# Nanobody recognition of archaemetzincin

The target is archaemetzincin, from Archaea: MIPDGEAGRALKPALSIFPGMRLALFHDRRSMADVACLKAALEDCYGTFGLRVEERGYLYVPFQGQKLNAAMLLKHLDRTVEREKVLWLLSSELFYPGIGAVFGCCTDRVALLDSRLDPEVLAKEARHEVGHLLGLGHCQKTCVMSLSQTEERAREKPSRLCDSCAARLRSEISL

The starting nanobody, numbered sequentially like the target: QVQLVESGGGLVQPGRSLRLSCAASGYIVSTGYSAWYRQAPGKQRELVASIYRTGSTDYADSVKGRFTISRDNGKNTVYLQMNSLKPEDTAVYYCNVSSHGYWGQGTQVTVSS

The two are predicted to dock like this:
Amino acid sequence: MIPDGEAGRALKPALSIFPGMRLALFHDRRSMADVACLKAALEDCYGTFGLRVEERGYLYVPFQGQKLNAAMLLKHLDRTVEREKVLWLLSSELFYPGIGAVFGCCTDRVALLDSRLDPEVLAKEARHEVGHLLGLGHCQKTCVMSLSQTEERAREKPSRLCDSCAARLRSEISL
Amino acid sequence: QVQLVESGGGLVQPGRSLRLSCAASGYIVSTGYSAWYRQAPGKQRELVASIYRTGSTDYADSVKGRFTISRDNGKNTVYLQMNSLKPEDTAVYYCNVSSHGYWGQGTQVTVSS
């Protein structure tokens, strides 16, 4: 949060935090991702909208294997962590029945992300999934919300919201 | 349990119109994001149109001015009106709600003379 032009007036301690602007960040046992770095990347992108990320550590994955069913994982996560927005980092390939392989998948409350992605791509895809949790859809412009189905495409897209998506996010979180 | 049922696809000649419907149960379409995607044989899935909780809409450049997304909150249904259809619109069209969380089974649209 950047203080306004009234330097020294007040403690710029107050951030405008809505209940839906907190994100619980979990990971599986085998994720090698730098969670603190990912938290920083998310707050850099969404902090001006009031997002705060809470590192919650390990969350047990009751399914094992190189490919995990995202629909089953979302259902499990929804039952396991109530009443908060969640991002769950998983060291496995994810697939959604009927759709195929995905980097991540989400509902309006809980999201999954393949943590085996290259760190640069992982940070972008985390920002992408959190954008979905906050109410954004895919963007057709040069934007972190652009659909990326390969690491090459994800590496090429920006790491931040375009102006249109930023404006839309303001509208979505106000209602 | 969320269920989405797409309908309205078919075989049509170029220049004609179709209206796709996505009837939802277990999810209230007015409370969130809905979209139509399409996937042509051998191609990656692409976003066609979106409608947000606020009612704001977005379209892929390839369909702007020809396609219109809408919803009927009383029927809990999302629509895609497709006018001036072209052969390159041939694809399976999928309804999506809640930003990726729930998908329909798809409805085939084929535009051929």
């Amino acid at each position: 949060m950047i203080p306004d032009g009234e330097a020294g007036r007040a403690l710029k301690p107050a951030l405008s935090i809505f209940p839906g602007m907190r994100l619980a960040l979990f990971h599986d046992r085998r994720s090698m991702a730098d969670v603190a770095c990912l938290k920083a990347a998310l707050e850099d992108c969404y902090g001006t909208f009031g997002l705060r990320v809470e590192e919650r550590g390990y969350l047990y994955v009751p399914f094992q294997g190189q490919k995990l069913n995202a629909a089953m994982l979302l259902k499990h996560l929804d039952r396991t962590v109530e009443r908060e927005k969640v991002l769950w980092l998983l060291s496995s390939e994810l697939f959604y029945p009927g759709i195929g392989a995905v980097f991540g998948c989400c509902t309006d409350r809980v999201a999954l992300l393949d943590s085996r992605l290259d760190p640069e791509v992982l940070a972008k895809e985390a920002r992408h999934e959190v954008g979905h949790l906050l109410g954004l859809g895919h963007c057709q412009k040069t934007c972190v919300m652009s659909l990326s189905q390969t690491e090459e495409r994800a590496r090429e897209k920006p790491s931040r919201l375009c102006d249109s998506c930023a404006a839309r996010l303001r509208s979505e979180i106000s209602l | 349990q969320v269920q989405l049922v797409e309908s309205g696809g078919g075989l049509v000649q170029p220049g004609r119109s179709l209206r796709l419907s996505c009837a939802a149960s277990g999810y209230i379409v007015s409370t969130g994001y809905s979209a139509w995607y399409r996937q042509a044989p051998g191609k990656q899935r692409e976003l066609v149109a979106s409608i947000y909780r606020t009612g704001s809409t977005d379209y892929a450049d390839s369909v702007k001015g020809r396609f219109t997304i809408s919803r009927d909150n009383g029927k809990n249904t999302v629509y895609l009106q497709m006018n001036s259809l072209k052969p390159e619109d041939t694809a399976v069209y999928y309804c999506n709600v809640s930003s990726h969380g729930y998908w329909g089974q798809g409805t085939q649209v084929t535009v051929s003379s």

All structures and effects on binding described here are computed rather than measured.

## CDR3 and the edge of CDR2

The first mutant combines the binder swaps D58->L and Y102->L. D58 in CDR2 forms a salt bridge with target R168, while Y102 in CDR3 only grazes target Y96 and T107. The pair is predicted to be deleterious. Neither leucine makes much contact, and the lost salt bridge is a plausible cause, though the two swaps cannot be separated.

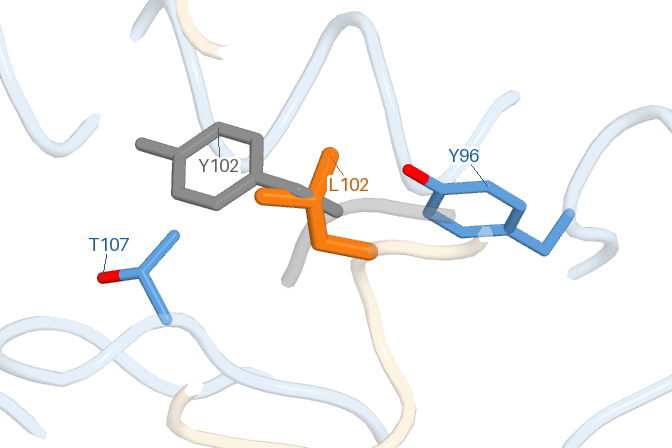
Y102->L near target Y96 and T107, with the old side chain gray, the new one orange and target residues blue. These views use one predicted model apiece and draw its polar contacts as dashes; some don't hold up in repeat predictions, and the text doesn't count them.

H100->E changes a CDR3 residue that rests against target C106 and H132 and hydrogen-bonds to the latter. This swap is predicted to be neutral. The glutamate bonds to three target histidines, H128, H132 and H138, but repulsion from nearby target E129 may offset the gain.

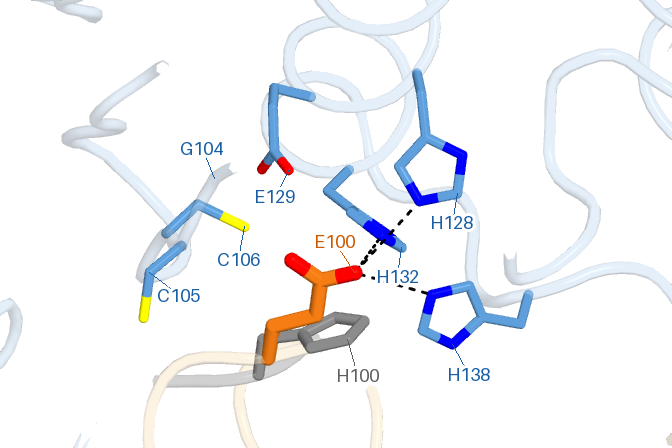
H100->E among target C106, H128, E129, H132 and H138.

S98->A removes a CDR3 hydroxyl that bonds to the backbone of target D108. In silico, the mutant performs about as well as the starting design, which remains the running best. Alanine makes little contact, suggesting that the bond is dispensable.

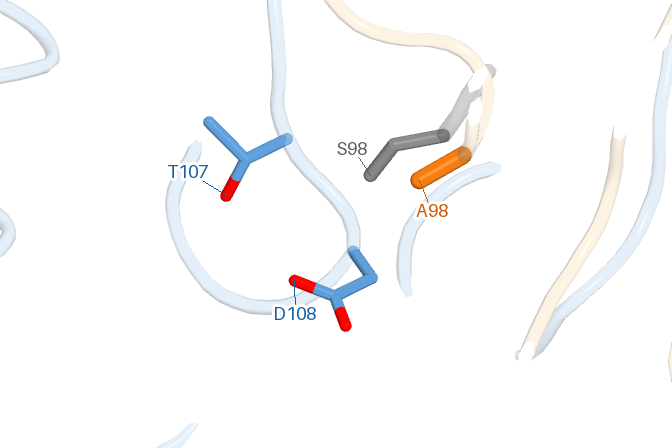
S98->A beside target T107 and D108.

## Contacts around target G137, H132 and R168

In CDR2, Y52 lies against target L136 and R168 and hydrogen-bonds to the backbone of target G137. With Y52->H, the mutant underperforms by a wide margin in silico. No reliable binding arrangement emerges, perhaps because the shorter histidine cannot supply both the packing and the bond.

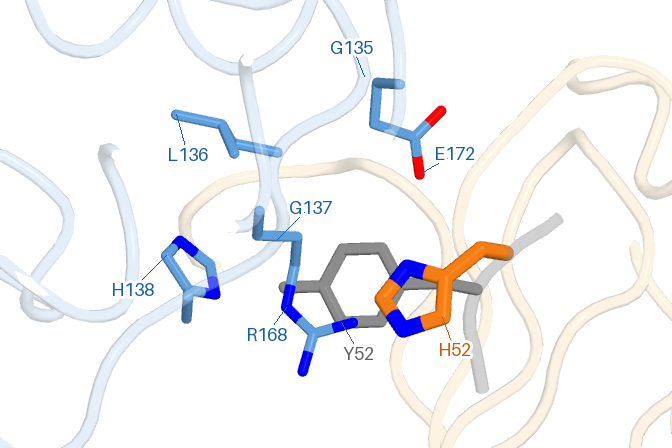
Y52->H near target L136, G137, R168 and E172.

The next mutant pairs S98->G with H100->E, replacing the serine bonded to target D108 and the histidine lying on target C106 and H132. It outperforms the starting design in silico and becomes the running best. G98 makes little contact, while E100 bonds to target H132 and H138 and pairs its backbone with target C106. Elsewhere, binder Y27, Q44 and T54 gain hydrogen bonds to target D108, Q149 and E172, respectively. Since H100->E alone is neutral, glycine's flexibility may let the loop settle around the glutamate, although S98->G is not tested alone.

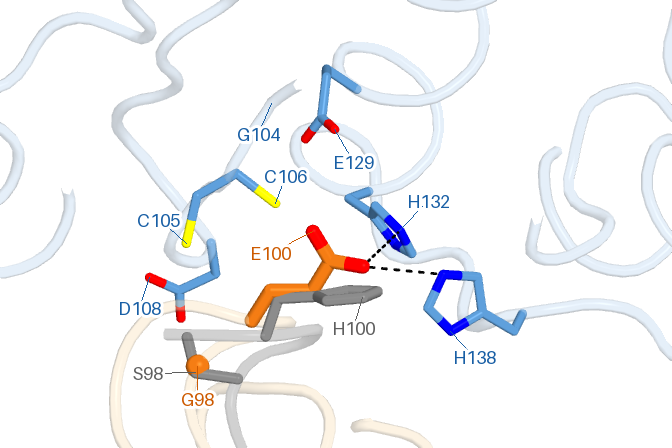
H100->E and S98->G with target C106, D108, E129, H132 and H138.

D58->E lengthens the binder's salt-bridge partner for target R168, and the accompanying Y102->Q replaces a ring now resting on target T107. Together they are predicted to be strongly deleterious. Both interactions survive, so the local contacts do not explain the result. Binder Y27 and T54 lose their new bonds, hinting at a wider shift that cannot be assigned to either swap.

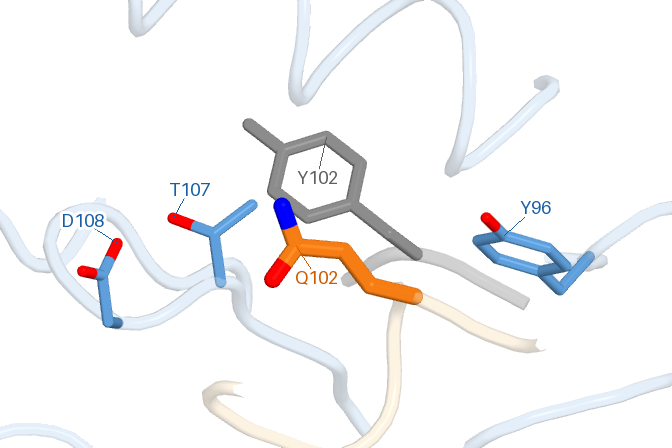
Y102->Q near target Y96, T107 and D108.

T57->W enlarges a CDR2 residue that scarcely reaches target R168. The prediction is neutral, and the swap is not kept. Tryptophan makes just as little contact, so its bulk probably lies outside the interface.

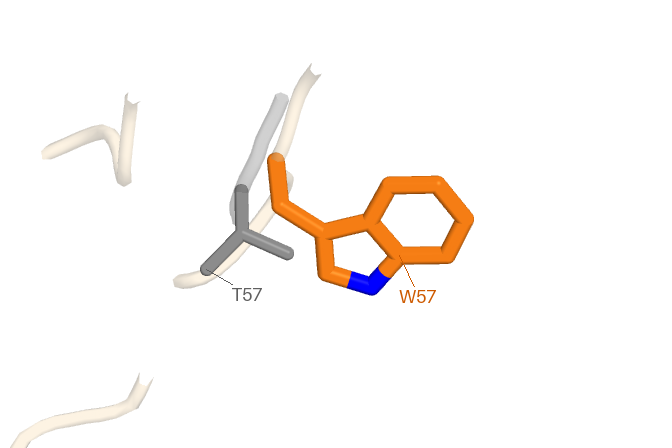
T57->W, with no target residue close enough to be drawn.

Y52->R is combined with Y102->I. In the running best, Y52 covers target G135 through G137, R168 and E172, and Y102 leans on target T107. This mutant underperforms severely in silico, and the model cannot place it with confidence. Arginine may be poorly suited to a site beside target R168, but either swap could be responsible.

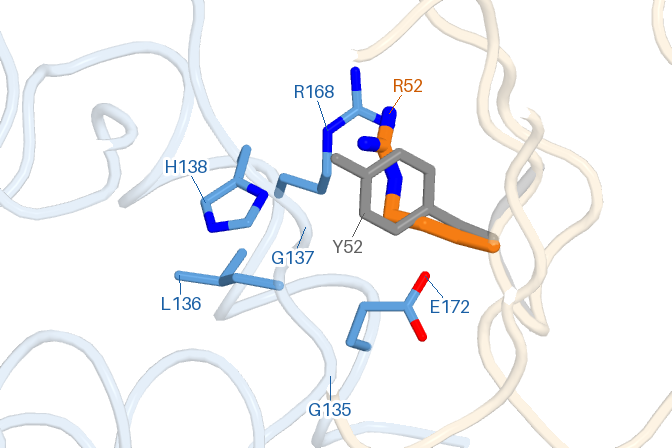
Y52->R laid onto the earlier design's pose, near target L136, G137, R168 and E172.

## The target's histidine cluster

E100->M replaces the binder carboxylate that bonds to target H132 and H138 and sits close to target E129. The swap is predicted to be deleterious. Methionine still touches both histidines and keeps the backbone bond to target C106, but loses the side-chain hydrogen bonds. Those bonds apparently matter more than relief from the neighboring negative charge.

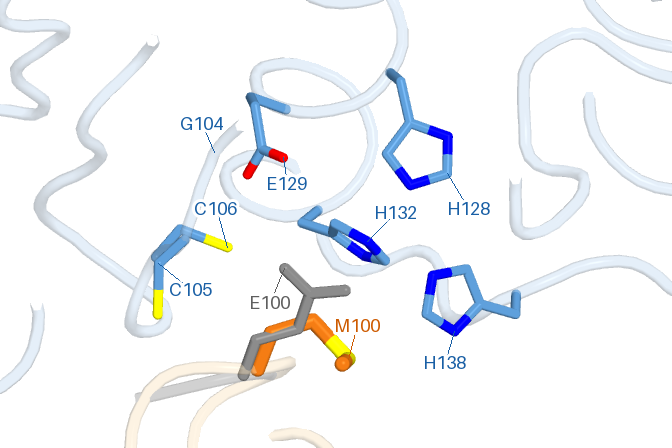
E100->M among target C106, H128, E129, H132 and H138.

E100->L puts a branched side chain in place of the same histidine-bonded glutamate. It also underperforms the running best in silico. Leucine touches target H132 and H138 without bonding to them, the backbone link to target C106 disappears, and binder W103 no longer packs against target Y96. Nonpolar contact seems a poor substitute for polar pairing here.

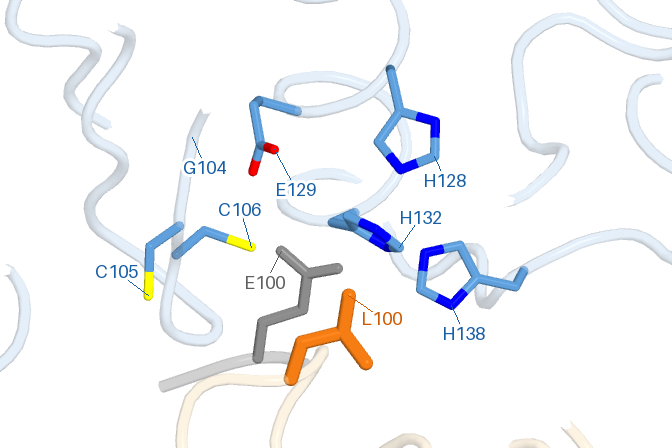
E100->L among target C106, H128, E129, H132 and H138.

## The tyrosines of CDR1 and CDR2

Y27->R and Y59->L are made together. Y27 in CDR1 hydrogen-bonds to target D108, whereas Y59 in CDR2 just brushes target Q140. The predicted effect is strongly deleterious. Neither new residue holds a stable contact, even though arginine could in principle pair with the aspartate. Binder Y52 also loses its bond to target G137. These losses may explain the decline, but each swap's share is unknown.

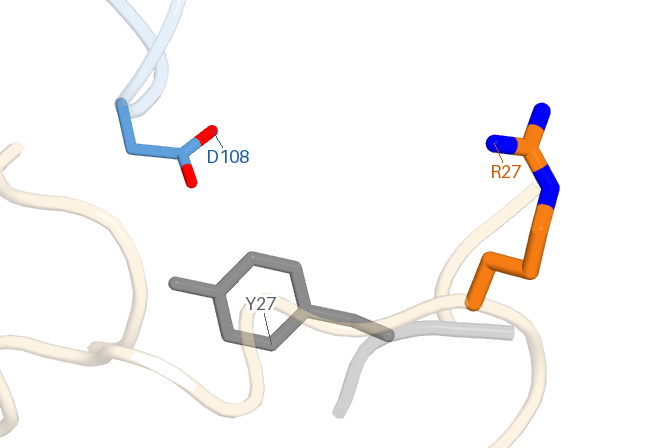
Y27->R near target D108.

Another mutant joins Y33->M, at a CDR1 ring resting on target G137, with G98->D, at the glycine skirting target C106, T107 and D108. It underperforms badly in silico. With no dependable model of the complex, the cause is uncertain: the ring may be missed, or the new aspartate may be repelled by target D108.

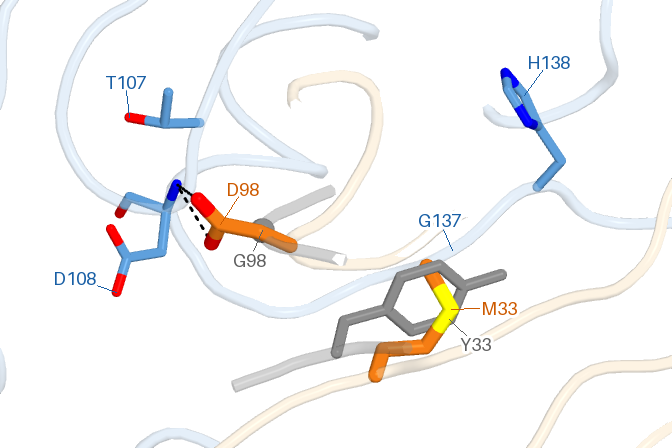
G98->D and Y33->M with target T107, D108, G137 and H138.

Y52->D exchanges the binder ring that spans target G135 through G137, R168 and E172 for a short acid. This swap is predicted to be strongly deleterious, leaving the running best unchanged. Again no convincing complex forms. Histidine, aspartate and, in a pair, arginine all fare poorly here, suggesting that the site needs tyrosine's broad ring and terminal hydroxyl more than a charge.

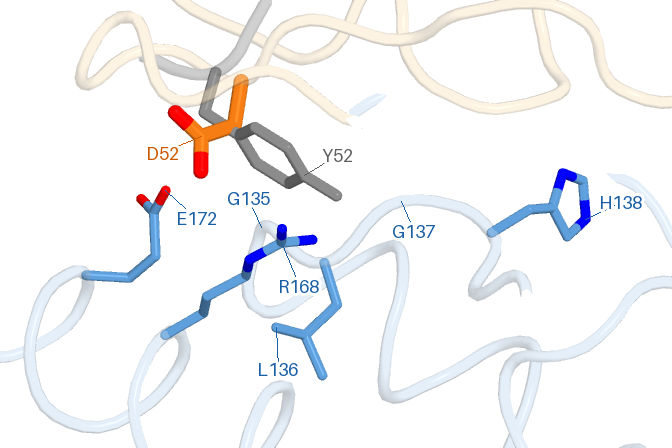
Y52->D near target L136, G137, R168 and E172.

## CDR3 and the flanking contacts

G101->A adds a methyl group to a CDR3 residue whose backbone bonds to target Y96 and C106. The mutant outperforms the running best in silico and takes its place. Alanine preserves both bonds and adds packing against target T107. Binder S99 gains a bond to target D108, and binder E100 gains contact with target C105 while giving up its bond to target H138. The methyl probably fills a small gap and steadies the backbone against the target's strand.

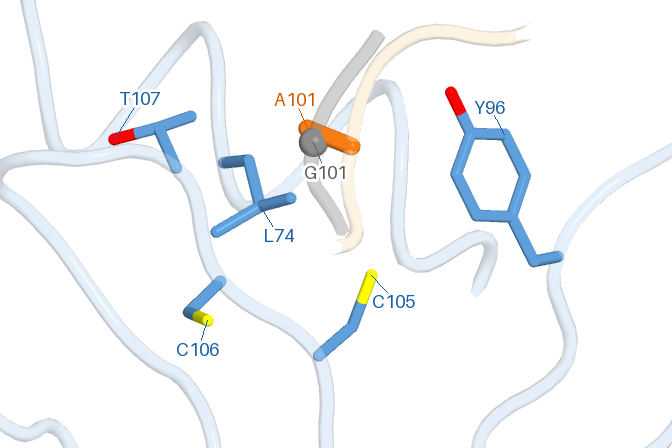
G101->A beside target L74, Y96, C105, C106 and T107.

R53->L and E100->I remove two binder charges. R53 in CDR2 forms a salt bridge and a backbone-directed hydrogen bond with target E172, while E100 bonds to target H132 and C106. The combination is predicted to be strongly deleterious. L53 retains only packing on target L175, and I100 only packing on target C105 and C106. The loss of polar contacts fits the other nonpolar swaps at position 100, but the contribution of R53->L remains unresolved.

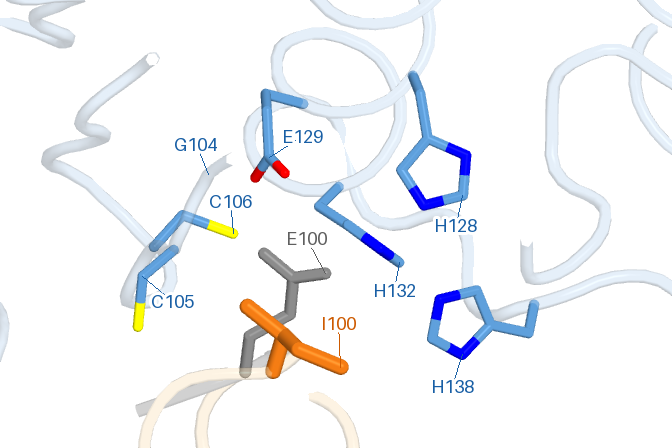
E100->I among target C105, C106, E129, H132 and H138.

S99->Y replaces a small CDR3 residue that touches target C106, T107 and H132 and hydrogen-bonds to target D108. The swap is predicted to be beneficial and is kept. Tyrosine gives up the bonds to D108 but packs against target D108, H132, G135, L136 and G137, and bonds to the backbone of G135. It likely succeeds by covering surface that serine cannot reach.

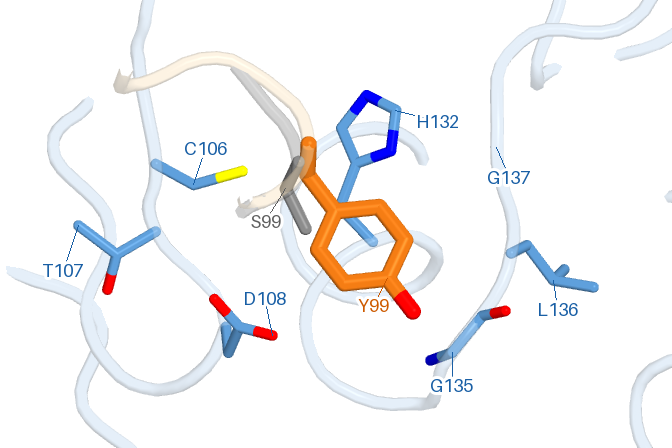
S99->Y with target D108, H132, G135, L136 and G137.

## What the predictions favor

The best design overall carries S98->G, S99->Y, H100->E and G101->A. It far outperforms the starting nanobody in silico, with a confidently modelled interface.

Its sequence is: QVQLVESGGGLVQPGRSLRLSCAASGYIVSTGYSAWYRQAPGKQRELVASIYRTGSTDYADSVKGRFTISRDNGKNTVYLQMNSLKPEDTAVYYCNVGYEAYWGQGTQVTVSS

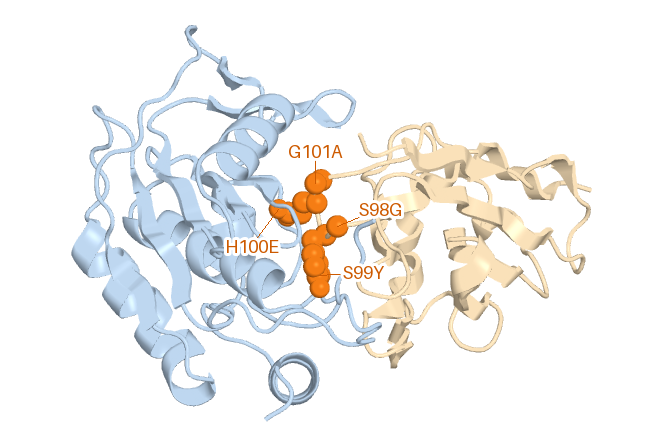
The final complex, with the target pale blue, the binder pale orange and side chains that differ from the start as orange spheres.

The predictions favor a CDR3 that pairs its backbone with target C106. They prefer glycine at binder position 98 together with glutamate at 100, where hydrogen bonding to target H132 appears important. Alanine suits position 101, against target T107. Tyrosines at binder positions 52 and 99 cover the target's G135 to G137 loop and bond to its backbone.

Around this core, the best design retains binder R53 and D58 in salt bridges with target E172 and R168, and binder Y27 and Y33 against target D108 and G137. Support for these four is weaker, since they are changed only in pairs. Framework residues Y37, Q44, L47 and W103 complete the modelled interface but are untested.

The predictions argue against replacing binder Y52 or putting a nonpolar side chain at position 100. All three double mutants that replace binder Y102 underperform, which warrants caution there, and extra bulk at position 57 brings no predicted gain.